The target was the molybdopterin synthase catalytic subunit from Bilateria.

Target sequence: MVPRCQVEVLYFAKSAEIAGVRSETISVSQEIKALQLWNEIEARHPGNDMDEVEEKPKDIIKFTAENLSVDEVSQLVISPLCGAISLFVGTTRNNFEGKKVISLEYEAYLPMAENEIRKIYSDIRQKWPVKHIAVFHRLGLVPVSEASIIIAVSSAHRAASLEAVSYAIDTLKAKVPIWKKEIYEESSSSWKRNKECFWATDK

Starting nanobody, numbered sequentially along the chain: QLQLVESGGGLVQAGGSLRLSCTASGSVMRMGWFRQGPGKEREFVAYIGWQIDITYYADSVKGRFTISRDNAKNTLYLQMNSLKSEDTAVYYCAARVFVGGEPEDVWGKGTRVTVSS

Modelled complex:
Amino acid sequence: MVPRCQVEVLYFAKSAEIAGVRSETISVSQEIKALQLWNEIEARHPGNDMDEVEEKPKDIIKFTAENLSVDEVSQLVISPLCGAISLFVGTTRNNFEGKKVISLEYEAYLPMAENEIRKIYSDIRQKWPVKHIAVFHRLGLVPVSEASIIIAVSSAHRAASLEAVSYAIDTLKAKVPIWKKEIYEESSSSWKRNKECFWATDK
Amino acid sequence: QLQLVESGGGLVQAGGSLRLSCTASGSVMRMGWFRQGPGKEREFVAYIGWQIDITYYADSVKGRFTISRDNAKNTLYLQMNSLKSEDTAVYYCAARVFVGGEPEDVWGKGTRVTVSS
């Protein structure tokens, strides 16, 4: 016979209305699975929908030469279980170190970049209860005001997704092998250097 | 050390076509073509990304040259059409590789293209 234990079940919002109490203690087997616990709660308080199928978390990574779409990335992380989506959109500024920038050029070592991003996702999931995570990064030329990166994280409540997005962008900039080169406003004396920007000459 | 082996250069009449090839011995991030004409500095021709489709062409060859790749053969191509005498140059294959945590450039020895009038 499996040992039994007492667990206190806390009800919030609509579940508390249906149950008529804010908490109660029930007796369950010590080795009960989460699904079985939900089934026992549902049997005691019919009307709580505890039968929803688990939605698998999605980990999405995309590198592309094409323009990035906030709508596309946002839609990929939508979940009926989530009340918040947090986004970071990195765009090209028109200045760097006092010079006028007209574009950035991005390149990446994709096998390692993807692996490092998957490590970031693993770290996030250990720290925050997030649902879906997406990172889209544009490679090649990204003109002023266009997006080079979009990070989206969904979660039940805003704090987890906001904090996860902040962690993601900081860690990505620190650890992921993505390089950028500034392309400055062209003049006749700088034409040859502009051509070299397409081949990343800082090496 | 990465090796780049170019081929396909030769003599061709103006208006004609030629196809250059370059085979890389290992993994690359991007590959491209540069050229150096008589008495001129080396100039960019075209490049292509190796993991995703990114292509760029110099204005002087746009619409006439096509860069492509065959990842199974690890080979870069340059299809040169409507050739002009000013296209006469030594054409260099170049690759950008990831070594020791940093990107590095590797250059081929070049293949000669002569466009006769």

All structures and outcomes here were predicted by a model, and none was measured in an experiment.

## Mutant 1: F98N, G101E, E102R

Binder F98 lay against target Y109, M112, P177 and W179, while G101 and E102 of the binder only grazed that tryptophan. The model rated the mutant far less likely to bind than the starting design, which remained the incumbent. It could not be placed reliably on the target. Taking an aromatic ring from a hydrophobic patch was a plausible cause, though the charge changes may have contributed.

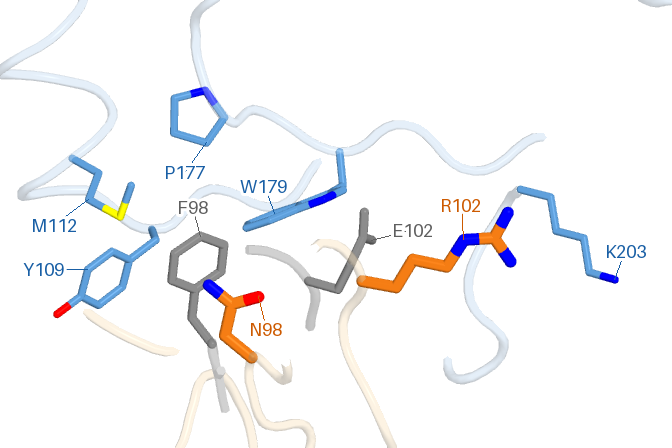
Binder F98N and E102R (old side chains gray, new ones orange) with target Y109, M112, P177 and W179 (blue). Only one of the repeated predictions is pictured each time, with dashes for its possible hydrogen bonds; only those that persist from model to model count as bonds in the text.

## Mutant 2: Y56H, A94M, A95F

Binder Y56 rested on target L141 and F198, and both alanines met target W199, A95 only faintly. Predicted binding was about as likely as before, and the incumbent stayed. The histidine just brushed target L141, and neither larger replacement for alanine held a steady contact. The lost contacts appeared dispensable in this combination.

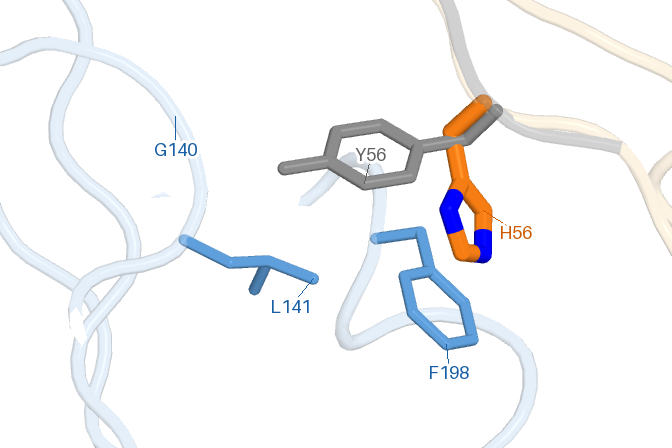
Binder Y56H with target G140, L141 and F198.

## Mutant 3: I54L

Binder I54 sat against the target's loop residues A65, L139 and G140. With leucine there, the design was more likely to bind, by the model, and became the incumbent. L54 touched target A65 and G140 and added no partner, so the contacts did not explain the gain. Its different branching may have fitted the loops more comfortably.

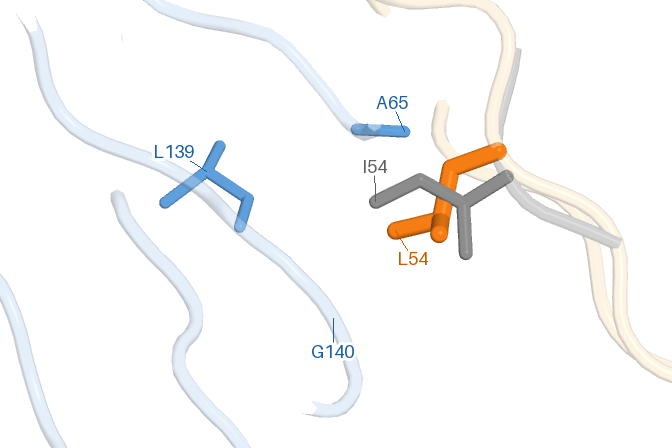
Binder I54L with target A65, L139 and G140.

## Mutant 4: M29W, D53I, A94L

Binder M29 nestled among target E107, A108, Y109 and W179. Binder D53 skimmed target A65, and binder A94 met target W199. Binding became far less likely in the prediction, and the substitutions were dropped. No dependable pose emerged. Tryptophan may have been too bulky for the methionine's space, but its effect was not isolated.

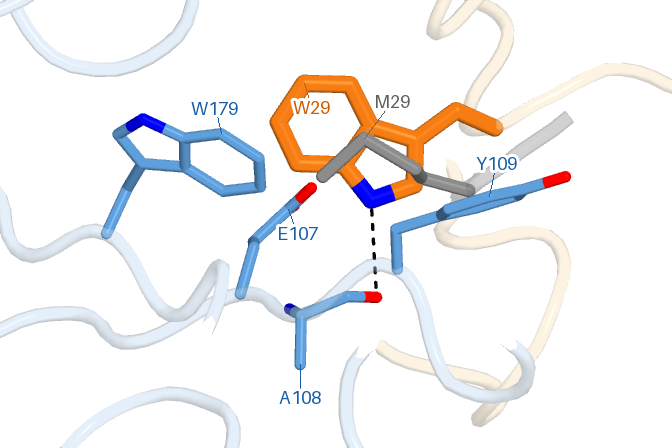
Binder M29W with target E107, A108, Y109 and W179.

## Mutant 5: M29I

Isoleucine replaced the binder methionine that reached target E107, A108, Y109 and W179. The model judged this mutant less likely to bind than the incumbent, which was kept. I29 held target Y109 and W179 but lost E107 and A108, suggesting that the shorter, branched side chain filled the site less fully in this background.

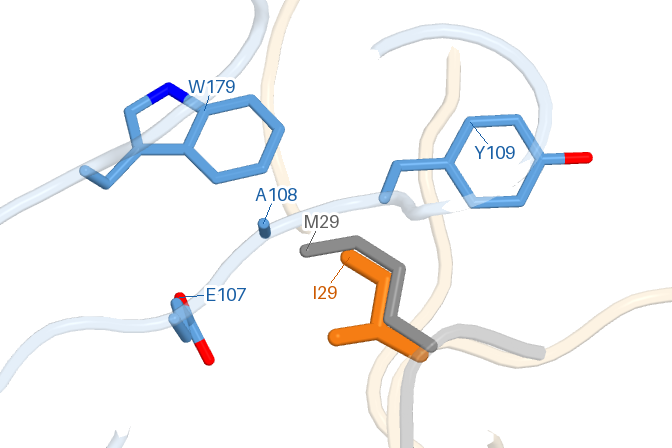
Binder M29I with target E107, A108, Y109 and W179.

## Mutant 6: Y56R

In the incumbent, binder Y56 leaned on target L141 and hydrogen-bonded to its backbone. The modelled likelihood of binding was essentially unchanged, so the incumbent stood. R56 kept the packing without the hydrogen bond, and binder R96 picked up target F198. As with histidine, the position seemed to tolerate losing its tyrosine.

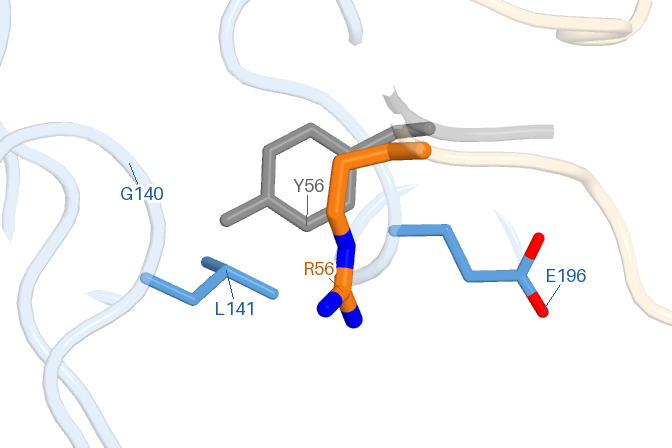
Binder Y56R with target G140, L141 and E196.

## Mutant 7: V28I, Y56R, D105M

Binder V28 had no lasting contact, Y56 was packed and hydrogen-bonded against target L141, and binder D105 lightly touched target W199 and A200. Together the substitutions made binding more likely, by the model, and all were carried forward.

Binder I28 grazed target Y109, the arginine rested on target L141, and the methionine brushed target F198. Binder S27 and R30 also gained packing against target Y109 and F198, respectively. Since Y56R alone had been neutral, the gain probably involved one or both hydrophobic substitutions near these aromatic residues.

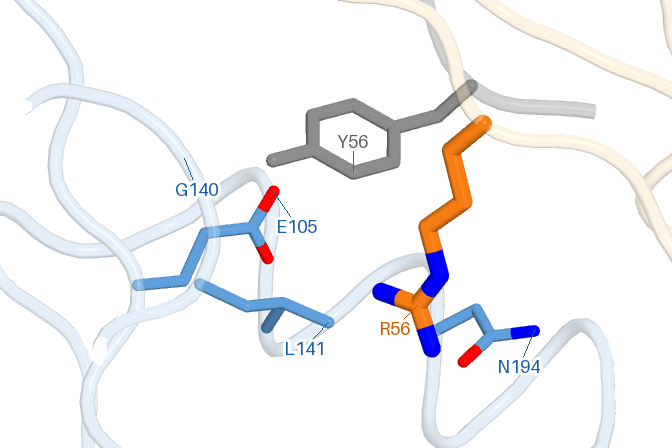
Binder Y56R with target E105, G140, L141 and N194.

## Mutant 8: R30K

Binder R30 formed salt bridges with the target's strand residues E105 and E107 and lay against E107 and F198. The lysine mutant came out about as likely to bind in the model and was not adopted. K30 preserved both bridges and packed against target W199 instead. Either positive side chain apparently suited the acidic pair.

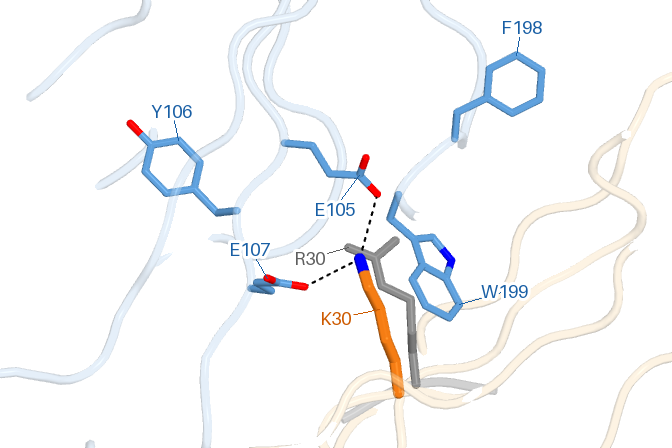
Binder R30K with target E105, E107, F198 and W199.

## Mutant 9: I28M, I52W, R96M

Binder I28 skimmed target Y109, and binder I52 contacted target T64 and L139. Binder R96 made a salt bridge to target E107 and packed against it and F198. By the model, the mutant was far less likely to bind, leaving the incumbent in place. Its position on the target was uncertain. Losing the bridge or crowding the site with tryptophan could each have been responsible.

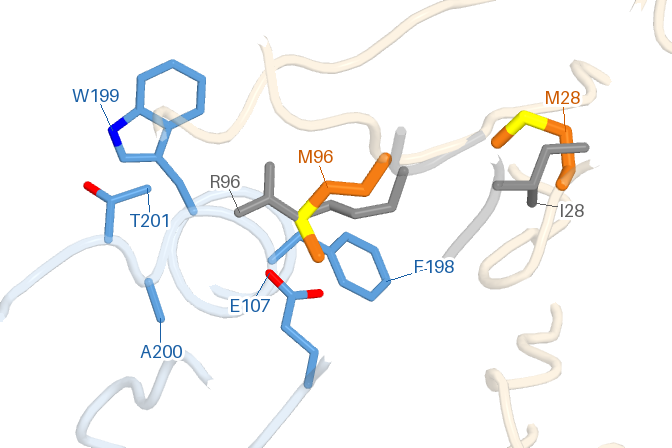
Binder R96M and I28M, overlaid on the earlier design's pose, with target E107, F198 and W199.

## Mutant 10: M29I, Q51Y, G100D

Binder M29 touched target E107, A108, Y109 and W179, and binder Q51 met the target's helical L110 and P111. The glycine had no steady partner. This combination was predicted to be more likely to bind and took over as the incumbent.

The new tyrosine spanned target Y109, L110 and P111, the isoleucine retained all its predecessor's partners but A108, and the aspartate stayed free. Binder F44 gained target C197, and binder I52 gained target F63. Because M29I alone had been unfavorable, the tyrosine's broader packing was the likeliest explanation, though unproven.

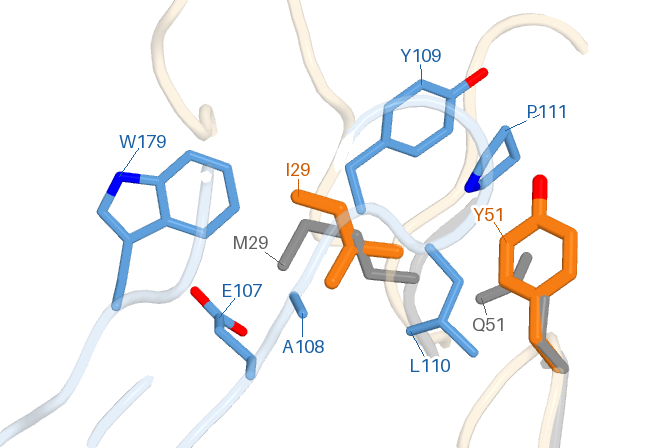
Binder M29I and Q51Y with target E107, A108, Y109, L110, P111 and W179.

## Mutant 11: A95F

Binder A95 made only glancing contact with target W199. Phenylalanine left the design less likely to bind, by the model, and was discarded. F95 found no stable partner, while binder R96 added packing against target E107 and D202. These contacts did not account for the decline. A95F had been tolerated in mutant 2, so its cost may have depended on the surrounding residues.

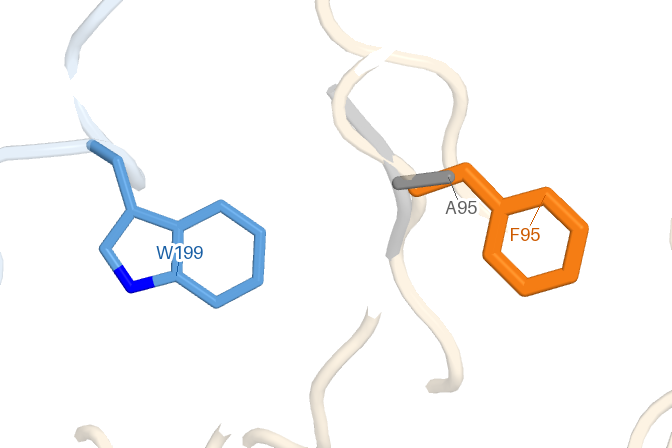
Binder A95F with target W199.

## Mutant 12: S27L, R30H, F98Y

Binder S27 hydrogen-bonded to target Y109, binder R30 bridged target E105 and E107, and binder F98 covered target Y109, M112 and W179. The model found binding neither clearly more nor less likely, and the incumbent was retained.

The leucine still touched target Y109, and the tyrosine kept the phenylalanine's partners. Binder H30 exchanged the salt bridges for hydrogen bonds to target E107 and W199. These bonds and the conserved ring at position 98 may have cushioned the change.

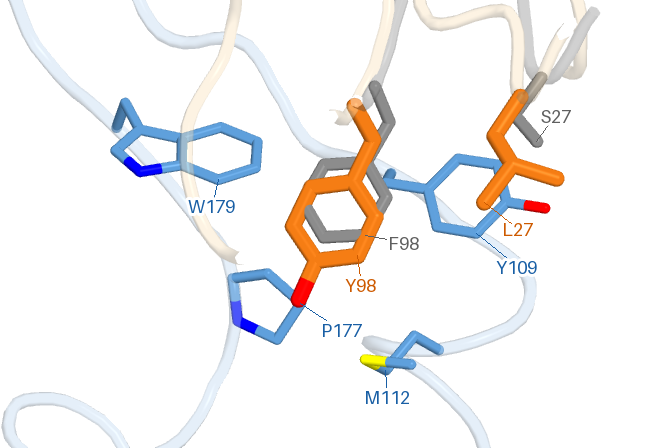
Binder F98Y and S27L with target Y109, M112, P177 and W179.

## Mutant 13: I28V, P103L, M105D

Binder I28 grazed target Y109, while binder P103 and M105 rested on target W179 and W199, respectively. The predicted likelihood of binding fell sharply, and nothing was carried forward.

The leucine still met target W179 and the aspartate hydrogen-bonded to target W199, but the valine had no steady contact. Binder S27 lost target Y109, and binder F44 lost target C197. Reversing two substitutions from mutant 7 may have undone their benefit, and removing proline may have loosened the loop.

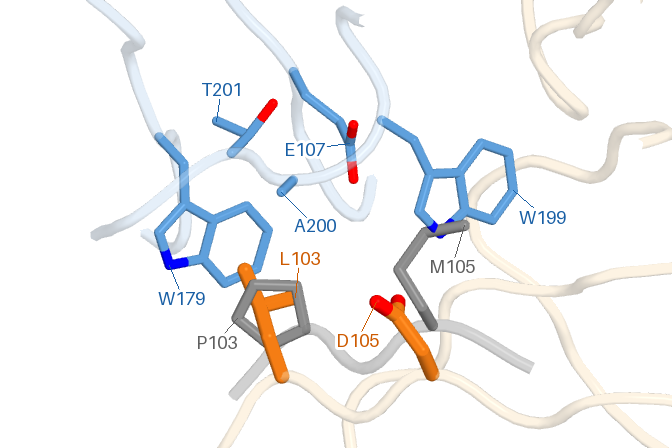
Binder M105D and P103L with target E107, W179, W199 and A200.

## Mutant 14: Y51F, D53S, R96Y

Binder Y51 lay across target Y109, L110 and P111, and binder D53 brushed target A65. Binder R96 paired with target E107 and leaned on W199. The model scored the mutant as far less likely to bind, so the incumbent held. F51 kept the same partners, and S53 had none. Y96 packed against target F198 and W199 but could not supply the salt bridge, whose loss was the leading suspect.

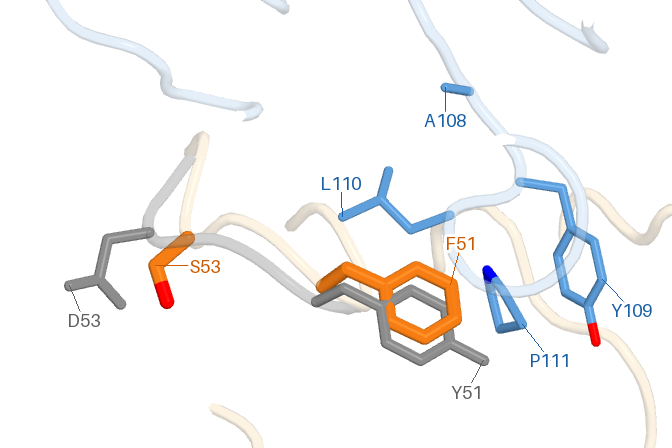
Binder Y51F and D53S with target A108, Y109, L110 and P111.

## Mutant 15: Y47W, F98T, G101A

Binder Y47 hydrogen-bonded to target E105 and touched W199. Binder F98 contacted target Y109, M112 and W179, the last of which binder G101 skimmed. Binding was less likely, by the model, and the mutant was set aside.

The new tryptophan kept target W199 without the hydrogen bond, the threonine reached only target Y109, and the alanine remained marginal. Reduced coverage of the hydrophobic patch, the missing bond, or both probably mattered.

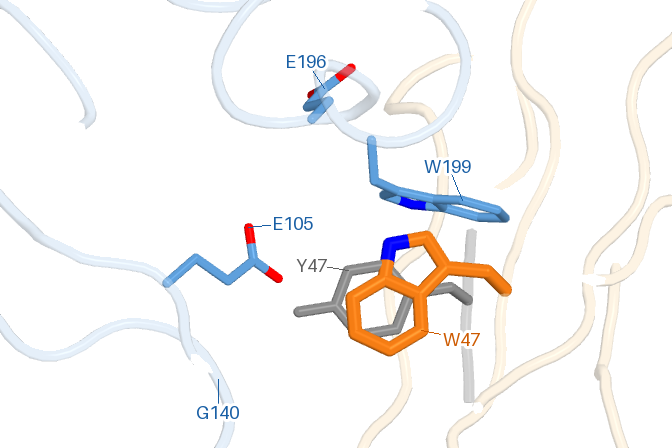
Binder Y47W with target E105, G140, E196 and W199.

## Mutant 16: Y51F, D53N, R96Q

These substitutions replaced the binder tyrosine on target Y109, L110 and P111, the aspartate near target A65, and the arginine bridging target E107. The result was far less likely to bind in the prediction, and the incumbent stayed.

F51 again preserved the packing, N53 made no lasting contact, and Q96 scarcely reached target E107 and W199. This pointed again to the arginine's charge, although positions 51 and 53 had changed alongside it here and in mutant 14.

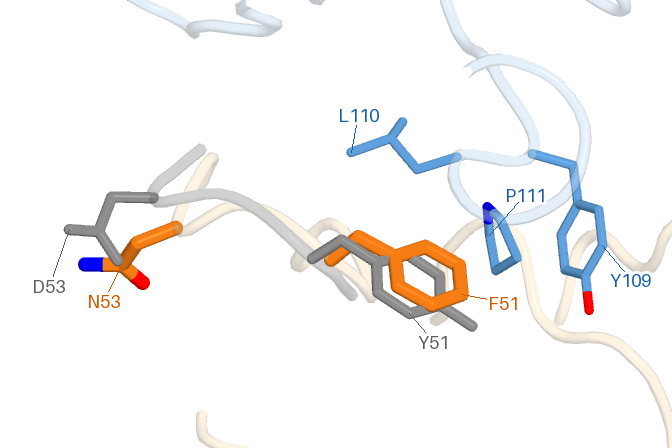
Binder Y51F and D53N with target Y109, L110 and P111.

## Mutant 17: Y51I

Only binder Y51, which spanned target Y109, L110 and P111, was changed. Isoleucine made binding less likely, according to the model, and was not kept. I51 held target L110 and P111 but lost Y109, and neighboring binder I52 traded target T64 and L139 for L110. The ring seemed to provide reach that a smaller hydrophobic group lacked.

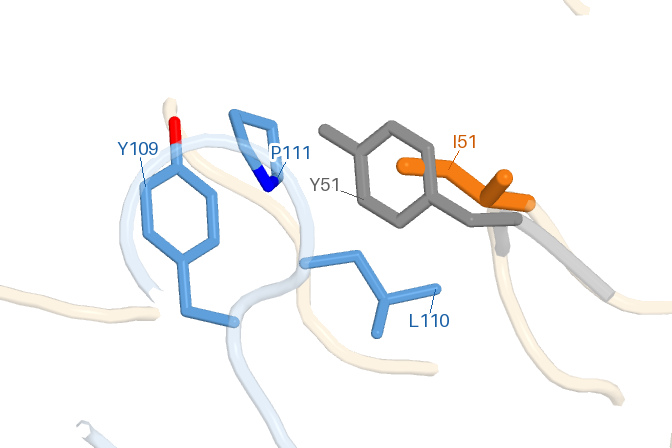
Binder Y51I with target Y109, L110 and P111.

## Mutant 18: R30K, V97F, E104K

Binder R30 bridged target E105 and E107 and packed against E107 and W199. Neither V97 nor E104 of the binder had a steady target contact. The model rated this mutant more likely to bind, making it the incumbent.

K30 kept both bridges and the contact with target W199, and binder R96 gained packing against target E107. F97 and K104 stayed off the target, so the contacts explained little. With R30K neutral earlier, those two may have acted indirectly through loop shape or overall charge.

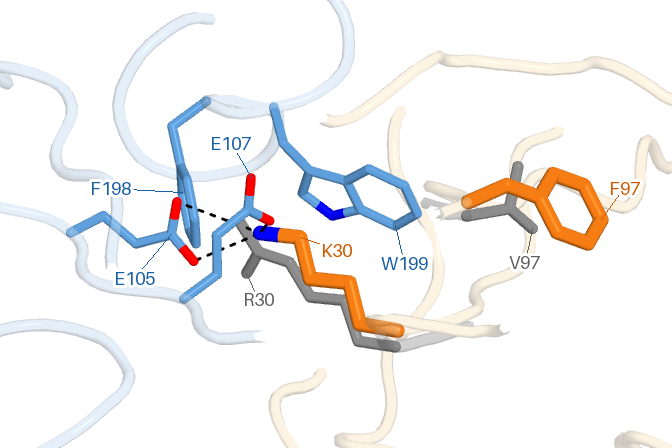
Binder R30K and V97F with target E105, E107, F198 and W199.

## The resulting design

Mutant 18 was the best overall and, by the model, far more likely to bind than the starting nanobody, with a confidently predicted interface. It carried V28I, M29I, R30K, Q51Y, I54L, Y56R, V97F, G100D, E104K and D105M.

Final sequence: QLQLVESGGGLVQAGGSLRLSCTASGSIIKMGWFRQGPGKEREFVAYIGWYIDLTRYADSVKGRFTISRDNAKNTLYLQMNSLKSEDTAVYYCAARFFVDGEPKMVWGKGTRVTVSS

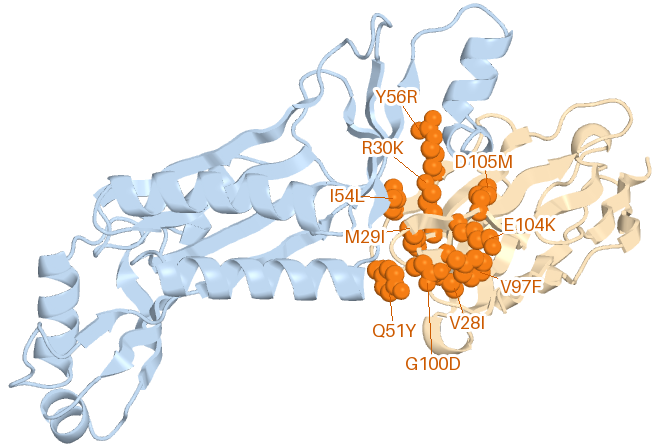
The whole final complex, with the target pale blue, the binder pale orange and side chains that differ from the start as orange spheres.

## What the target wanted

The predictions favored positive binder residues facing target E105 and E107: lysine or arginine at 30, where histidine was also tolerated in one combination, and arginine at 96. Every mutant lacking R96 fared far worse, though each carried other substitutions.

They also favored aromatic rings at binder 98, over target Y109, M112, P177 and W179, and at binder 51, where tyrosine covered target Y109, L110 and P111. Aliphatic residues suited binder 29, 52 and 54, with leucine preferred at 54 and isoleucine at 29 succeeding only alongside Q51Y and G100D. Binder F34, Y47, A94 and M105 gathered around target W199, and binder P103 rested on target W179. Binder position 56 was permissive.

The predictions argued against Y51I and against A95F alone. More tentatively, because the substitutions came in groups, they disfavored small polar residues at binder 98, tryptophan at 29, 47 or 52, and replacing P103 while reverting positions 28 and 105.